# Antibody mutations against a Nocardioides DUF559 protein

A surface that mixes acidic and basic side chains with small nonpolar patches poses a problem of placement, because a charge that suits one residue may repel its neighbour. An antibody Fv faced such a site on the DUF559 domain-containing protein from Nocardioides. Every structure and effect described here came from computational modelling of the interface, not from measurement.

Target: MLTALVDDLENGTHSVLEHGYPDRVLRPHGLPEPTSQQVVVSESGRQYRDVAHADVDLHVELDGRLHDEAEARDDDADRDLDDLARGLVTPRLRYRQVFTTPCRTASRLAVLFRARGWTGTPHSCGRPGCEDWGSKS

Starting Fv: VH: EVQLVESGGGLVQPKGSLKLSCAASGFKFKHRSMNWVRQAPGKGLEWVARILSEAFNLVTYYADSVKDRFTISRDDSQSMLYLQMNNLKTEDTAMYYCVRDDFSYWGQGTSVTVSS VL: DIQMTQSPASLSASVGETVTITCRASGNIRERLAWFQQKQGKSPQLLVYNAFRLADGVPSRFSGSGSGTQYSLKINSLQPEDFGSYYCQHYYDDPLTFGGGTKLEIK

The two are predicted to dock like this:
């Protein structure tokens, strides 16, 4: 019973992440739109959203799990973002990275987009606390 | 289509030197970090070295077994990856693979034999 | 340095069986783990990354799982083309390291 309710909430979060990622992280910061998104269901039943930025050959994982292990998973997602300078791996993002700290998320992703040949100029979204980034090269 | 083609392997004596090359095509080489991975005959895989892209300042990393003897480098204008191997030892005998940073694409390998 | 301990070193199984190969990391690798298949005389091929995500073109009978220091590759309903060697690899930190490998043989 409780597990089924948690699963329903996670499925609803996948829908919110589908729009939240471009609306909160990408567009307000001048970052490129995804070329595609799709929900992937693993053999174990785990769901995530695979987001492709084909022009820079990049995939981003959006993970809708809100409850179980949420802080540990958000810490892993934050580490992924901080480690992008080391040229590692597909970023894994969750609700916190998309909705709670979108500006921090955007600043880290901009580093990877540029490293992969994106020629645009990222900018702050204008909210208090948004980093000034991309203005100096 | 992504292609990675290694060359430069051969027979060399201990304490000798050899330089391996990898020609890359089918992707934007200068935007990708690159790896060398080796496999001794009948043995498992061993990661050797990686070099980041210029956007990440071309930082290099090495396995302890090859540190200070091997140098990874790249030429982005020619889409080439290199491995300079100095002070070679018999335990360096292996097939050497050029591998992209996502590990989705591997070359066919070039064989290095270190023996007297 | 993080070391990967892979088991078993060899495994015999029949077509149609389900097998599981395991890897233990000496430290938390936060699901930054890949699985590779290598057939005799060929280059390795990526099967799984991020512990559970299938690489493009990999059949759904392959699945990865695990977290922290313990990870597994499961192959359901073995096919003749699945026999060969399997390796895990972490990419959490440098140096990157592989497990010792598992040779999967036909029974």

Antibody residues are marked HC (heavy chain) or LC (light chain), and unmarked residues belong to the target. Numbering is sequential along each chain. Each mutant was made from the parent sequence, meaning the best design up to that point.

1. Asparagine in place of HC His31, with threonine in place of LC Arg53, was predicted to weaken binding. The asparagine kept the hydrogen bond to the Arg116 backbone but lost contact with Gly117. The threonine gained a hydrogen bond to Glu61, perhaps too little to replace the arginine's contacts with Tyr48 and salt bridge to Asp50.

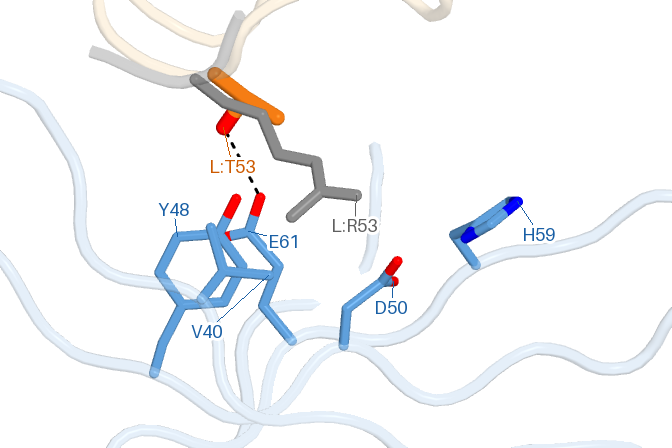
Threonine in place of LC Arg53 near Tyr48, Asp50 and Glu61, with the old side chain gray, the new one orange and target residues blue. These views use one predicted model apiece and draw its polar contacts as dashes; only those that persist from model to model count as bonds in the text.

2. Glycine in place of HC Asn57, histidine in place of LC Arg30 and glutamine in place of LC Tyr92 were predicted to strengthen binding, and all were carried forward. The histidine traded a salt bridge to Asp76 for hydrogen bonds to Asp76 and Arg79, plausibly easing repulsion from the latter. The glutamine gave up tyrosine's Arg79 contacts and bonded to Arg86 through its own backbone. HC position 57 had no lasting contact either way.

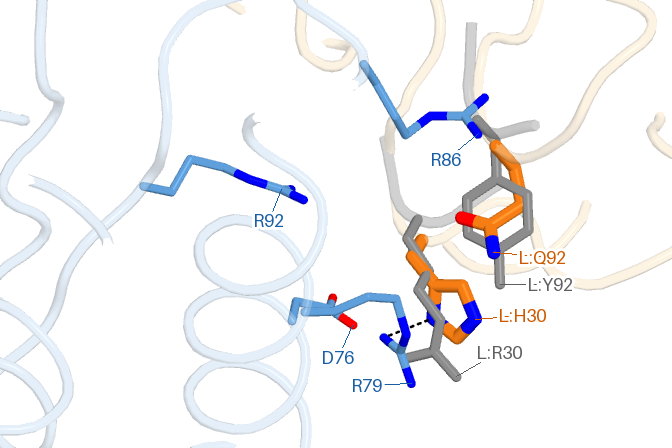
Histidine in place of LC Arg30 and glutamine in place of LC Tyr92, near Asp76, Arg79 and Arg86.

3. With asparagine in place of HC Phe56 and serine in place of HC Phe103, binding was predicted to weaken greatly. The mutant could not be placed reliably on the target. The first ring had covered Ala85, Val111, Leu112 and Ala115, and the second Leu88, nonpolar surfaces that small polar groups probably suited poorly.

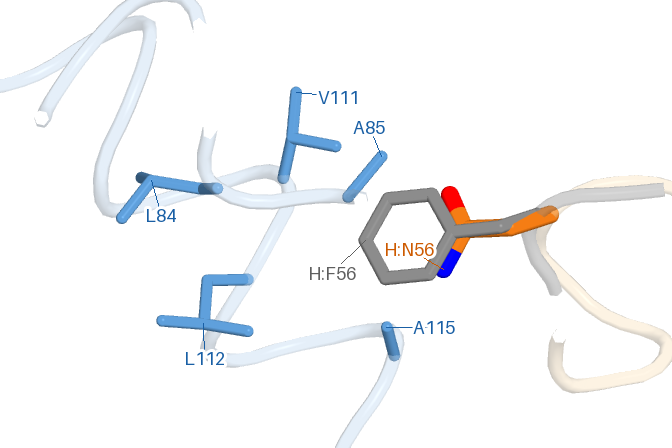
Asparagine in place of HC Phe56, overlaid on the parent complex near Ala85, Val111, Leu112 and Ala115.

4. Arginine in place of LC His30, tyrosine in place of LC Gln92 and serine in place of LC Asp93 weakened predicted binding. The restored arginine recovered the Asp76 salt bridge but lost histidine's hydrogen bond to Arg79, while the tyrosine contacted Arg79 instead of Arg86. LC position 93 only grazed Arg86 in either form, making the reversions the likelier cause.

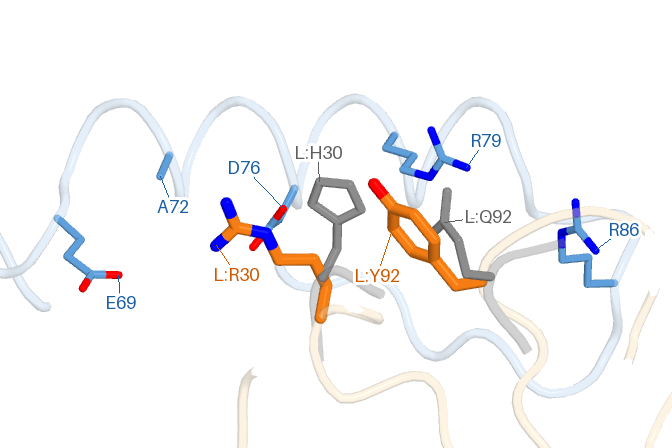
Arginine in place of LC His30 and tyrosine in place of LC Gln92, near Asp76, Arg79 and Arg86.

5. A mutant with lysine in place of LC His30, tyrosine in place of LC Phe52 and valine in place of LC Tyr91 was predicted to bind more weakly. The new tyrosine added hydrogen bonds to Arg46 and Glu61. These were apparently outweighed, as lysine brought positive charge near Arg79 and valine surrendered most of the packing against Leu88 and Val89.

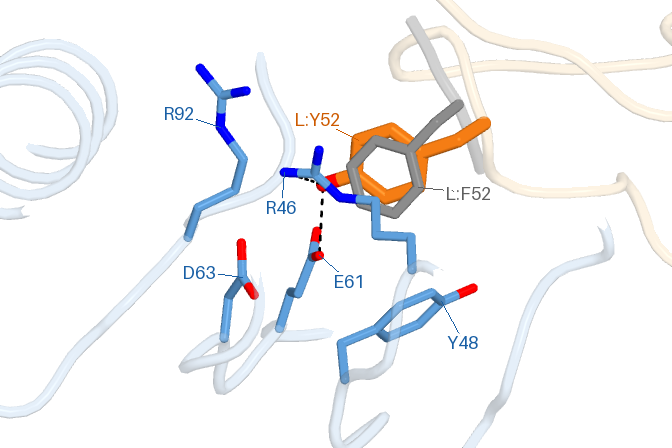
Tyrosine in place of LC Phe52, beside Arg46, Tyr48 and Glu61.

6. Tyrosine in place of HC Arg32 and isoleucine in place of LC Tyr91 were predicted to weaken binding severely. No dependable complex emerged. The arginine had paired with Asp57 and the original tyrosine had rested against Leu88 and Val89, so either loss could have mattered.

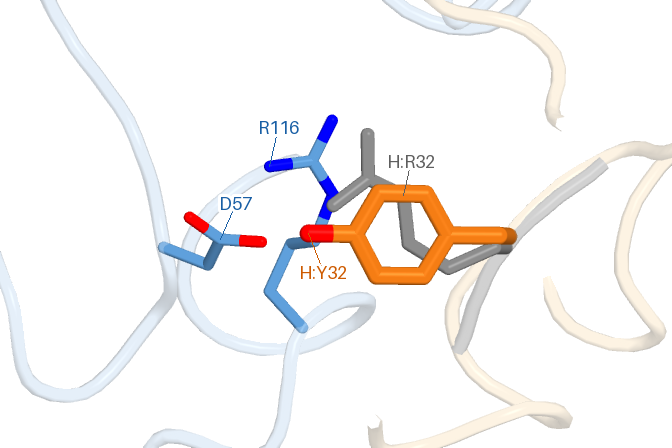
Tyrosine in place of HC Arg32, overlaid on the parent complex near Asp57 and Arg116.

7. Threonine in place of HC Ser53 and isoleucine in place of LC Tyr49 strengthened predicted binding and entered the parent sequence. HC position 53 had no stable contact, and the framework isoleucine only brushed Leu88 and Thr90, where tyrosine had packed against Thr90. Elsewhere LC Asp93 gained a salt bridge to Arg79, but the contacts gave no clear explanation.

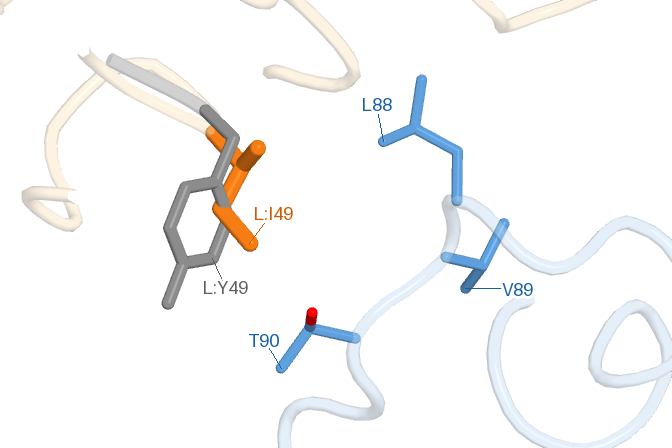
Isoleucine in place of LC Tyr49, beside Leu88, Val89 and Thr90.

8. Glycine in place of HC Ser33, together with lysine in place of HC Ser104, was predicted to strengthen binding, and both mutations were kept. Neither position held a steady contact before or after. LC Gln92 regained its backbone hydrogen bond to Arg86, so an indirect effect on loop shape was possible.

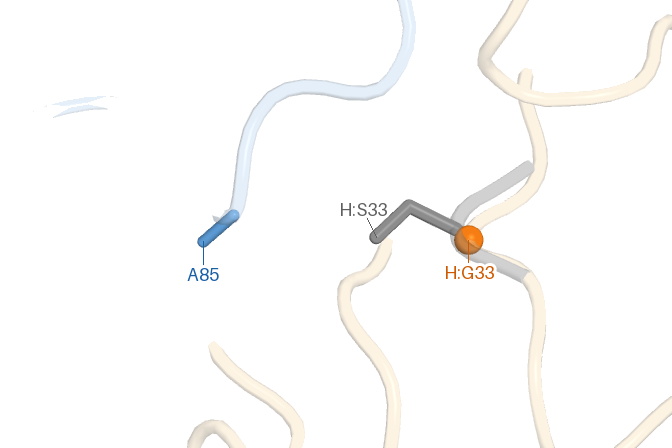
Glycine in place of HC Ser33, shown with Ala85.

9. With asparagine in place of HC Arg100, glutamate in place of HC Phe103 and serine in place of LC Arg32, predicted binding weakened sharply. Serine could not reproduce the salt bridges to Asp80 and Asp83, and glutamate set a charge against nonpolar Leu88. Both probably cost more than the asparagine's loss of a marginal Asp57 contact.

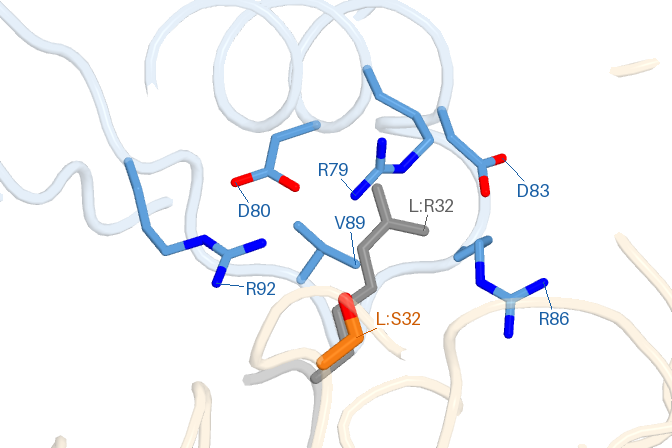
Serine in place of LC Arg32, near Arg79, Asp80 and Asp83.

10. Serine in place of HC Leu52 and alanine in place of LC Arg53 were predicted to weaken binding. The leucine had scarcely reached Ala85, whereas the arginine had paired with Asp50 and hydrogen-bonded to His59. Alanine did neither, which pointed, like mutant 1, to the value of a long basic side chain there.

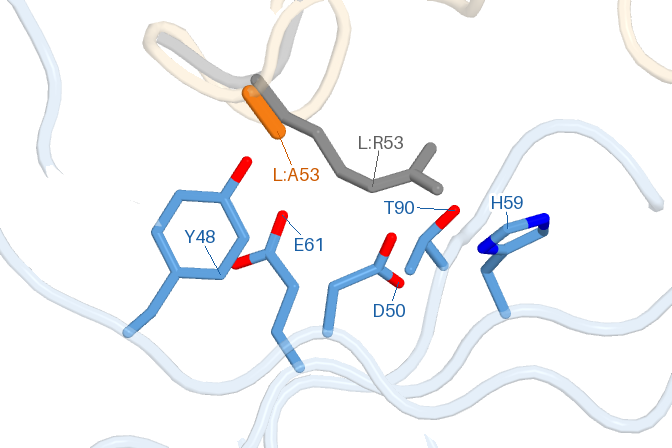
Alanine in place of LC Arg53, near Tyr48, Asp50 and His59.

11. Glutamate in place of HC Asp101 and alanine in place of LC Leu54 left predicted binding essentially unchanged, and the parent sequence stood. The longer acid reached Arg116 for a salt bridge but lost the main-chain hydrogen bond with Leu88, possibly an even trade. LC position 54 stayed at the fringe of Tyr48.

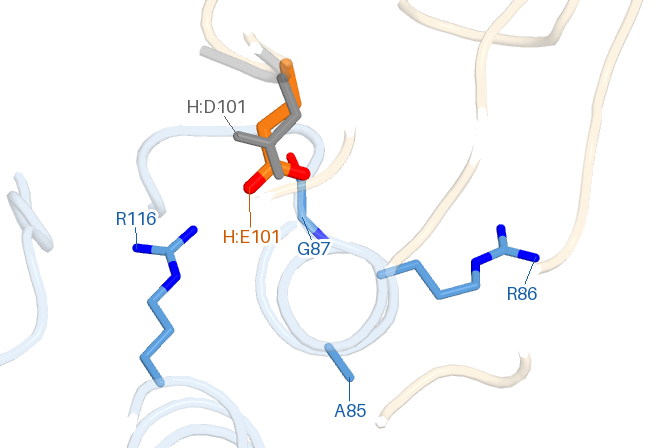
Glutamate in place of HC Asp101, near Gly87 and Arg116.

12. Tyrosine in place of HC Arg32, serine in place of LC Arg32 and tyrosine in place of LC Arg53 were predicted to weaken binding drastically, leaving no trustworthy bound arrangement. The arginines had paired with Asp57, Asp80, Asp83 and Asp50, a charge match that neutral replacements could not supply.

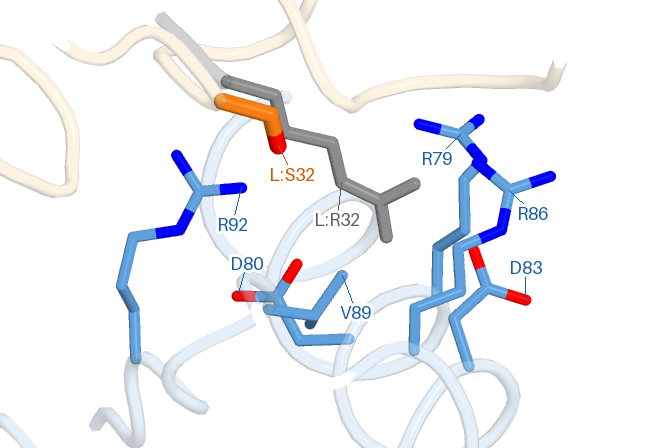
Serine in place of LC Arg32, overlaid on the parent complex near Asp80 and Asp83.

13. Leucine in place of HC Phe56, combined with histidine in place of LC Phe52, weakened modelled binding. The histidine stayed against Arg46 and Tyr48 and added hydrogen bonds to Arg46 and Glu61. The leucine retained Ala85 and Ala115 but missed Val111 and Leu112, while HC Asp101 and HC Phe103 lost hold of Leu88. Reduced nonpolar coverage was a plausible cause.

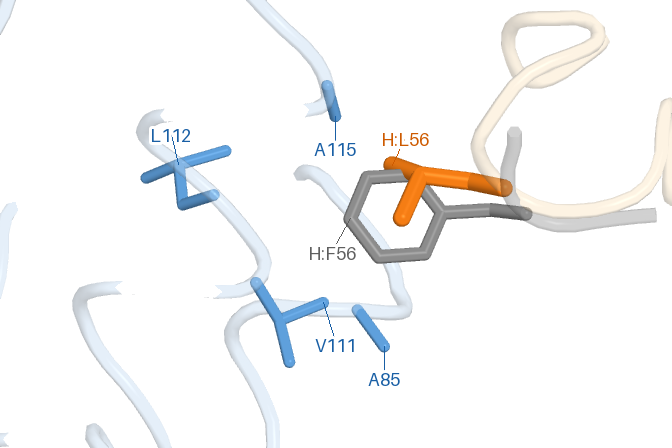
Leucine in place of HC Phe56, near Ala85, Val111, Leu112 and Ala115.

14. With tryptophan in place of HC Asp101 and methionine in place of LC Phe52, binding was predicted to weaken. Methionine preserved the contacts with Arg46 and Tyr48. Tryptophan lay against Gly87, Leu88 and Arg116, but the main-chain bond to Leu88 disappeared, as did the packing of HC Phe103, suggesting that its bulk disturbed the loop.

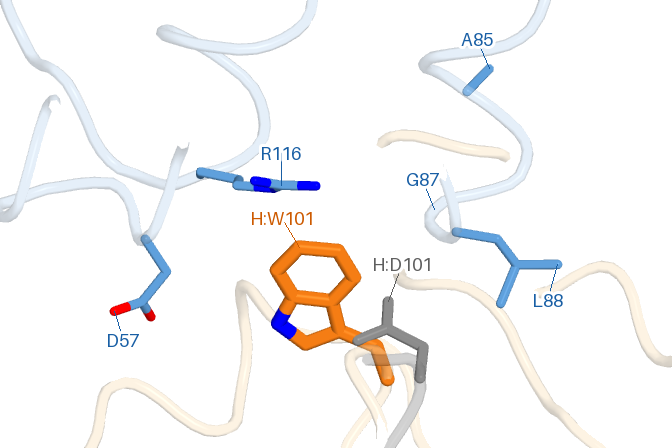
Tryptophan in place of HC Asp101, beside Gly87, Leu88 and Arg116.

15. Lysine in place of HC Glu54, glutamate in place of HC Asp102 and tyrosine in place of LC Arg32 gave far weaker predicted binding. The complex was too uncertain to interpret. Since the two HC residues had made little or no contact, suspicion fell on removing the arginine that paired with Asp80 and Asp83.

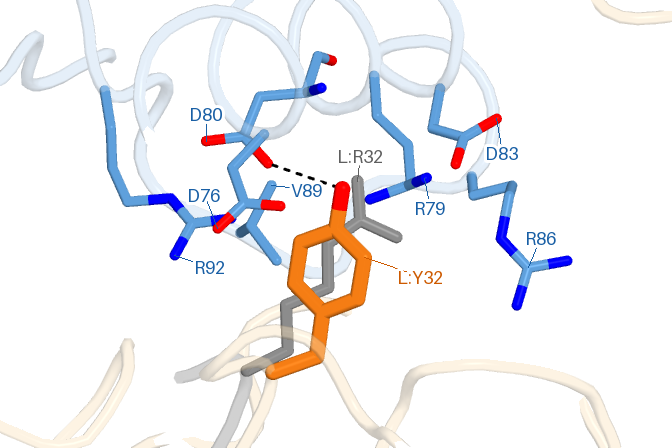
Tyrosine in place of LC Arg32, overlaid on the parent complex near Asp80 and Asp83.

16. Tyrosine in place of HC His31 and glycine in place of LC Gln92 made little difference to predicted binding and were not adopted. Tyrosine packed against Arg116 and Gly117 without histidine's hydrogen bond, and glycine lost the bond to Arg86. New Arg86 contacts from HC Arg50 and HC Leu52 may have offset these losses and others at Leu88.

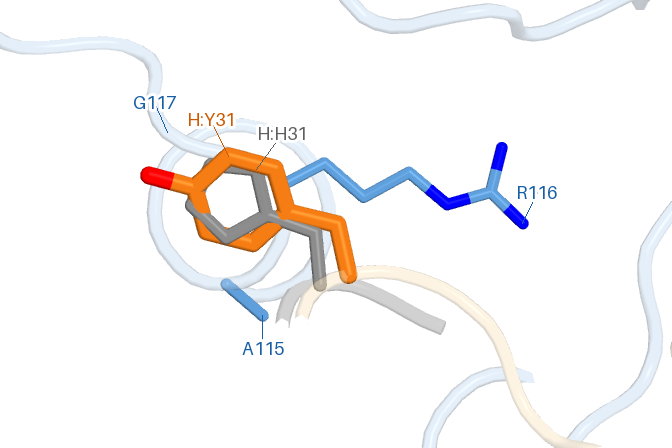
Tyrosine in place of HC His31, beside Ala115, Arg116 and Gly117.

The best design was mutant 8, which included the mutations of mutants 2 and 7 and was predicted to bind far more strongly than the starting Fv.

Final Fv: VH: EVQLVESGGGLVQPKGSLKLSCAASGFKFKHRGMNWVRQAPGKGLEWVARILTEAFGLVTYYADSVKDRFTISRDDSQSMLYLQMNNLKTEDTAMYYCVRDDFKYWGQGTSVTVSS VL: DIQMTQSPASLSASVGETVTITCRASGNIHERLAWFQQKQGKSPQLLVINAFRLADGVPSRFSGSGSGTQYSLKINSLQPEDFGSYYCQHYQDDPLTFGGGTKLEIK

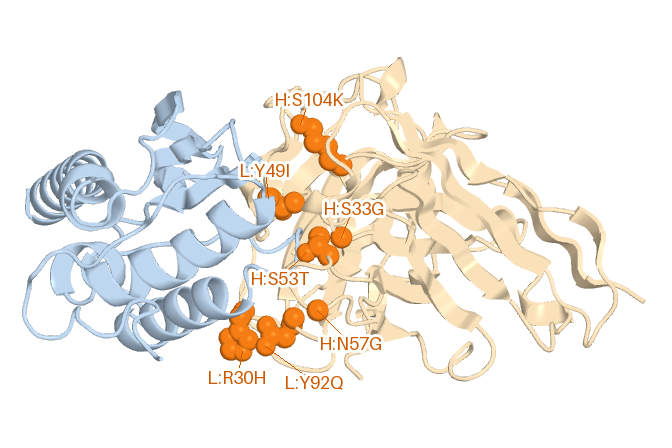
The final complex, with the target pale blue, the antibody pale orange and side chains that differ from the start as orange spheres.

Because mutations always came in groups, preferences at single positions remained inferences. The predictions favored arginines facing the target's aspartates: LC Arg32 at Asp80 and Asp83, HC Arg32 at Asp57, and LC Arg53 at Asp50. They also favored aromatic rings, with HC Phe56 on the helical patch around Val111 and Leu112, HC Phe103 and LC Tyr91 around Leu88, and LC Phe52 against Arg46 and Tyr48. Where Asp76 and Arg79 lay together, designs with histidine at LC position 30 fared better than those with arginine or lysine. The changes to avoid, by these predictions, were neutralizing the paired arginines, making the rings smaller or more polar, and putting a bulky residue at HC position 101.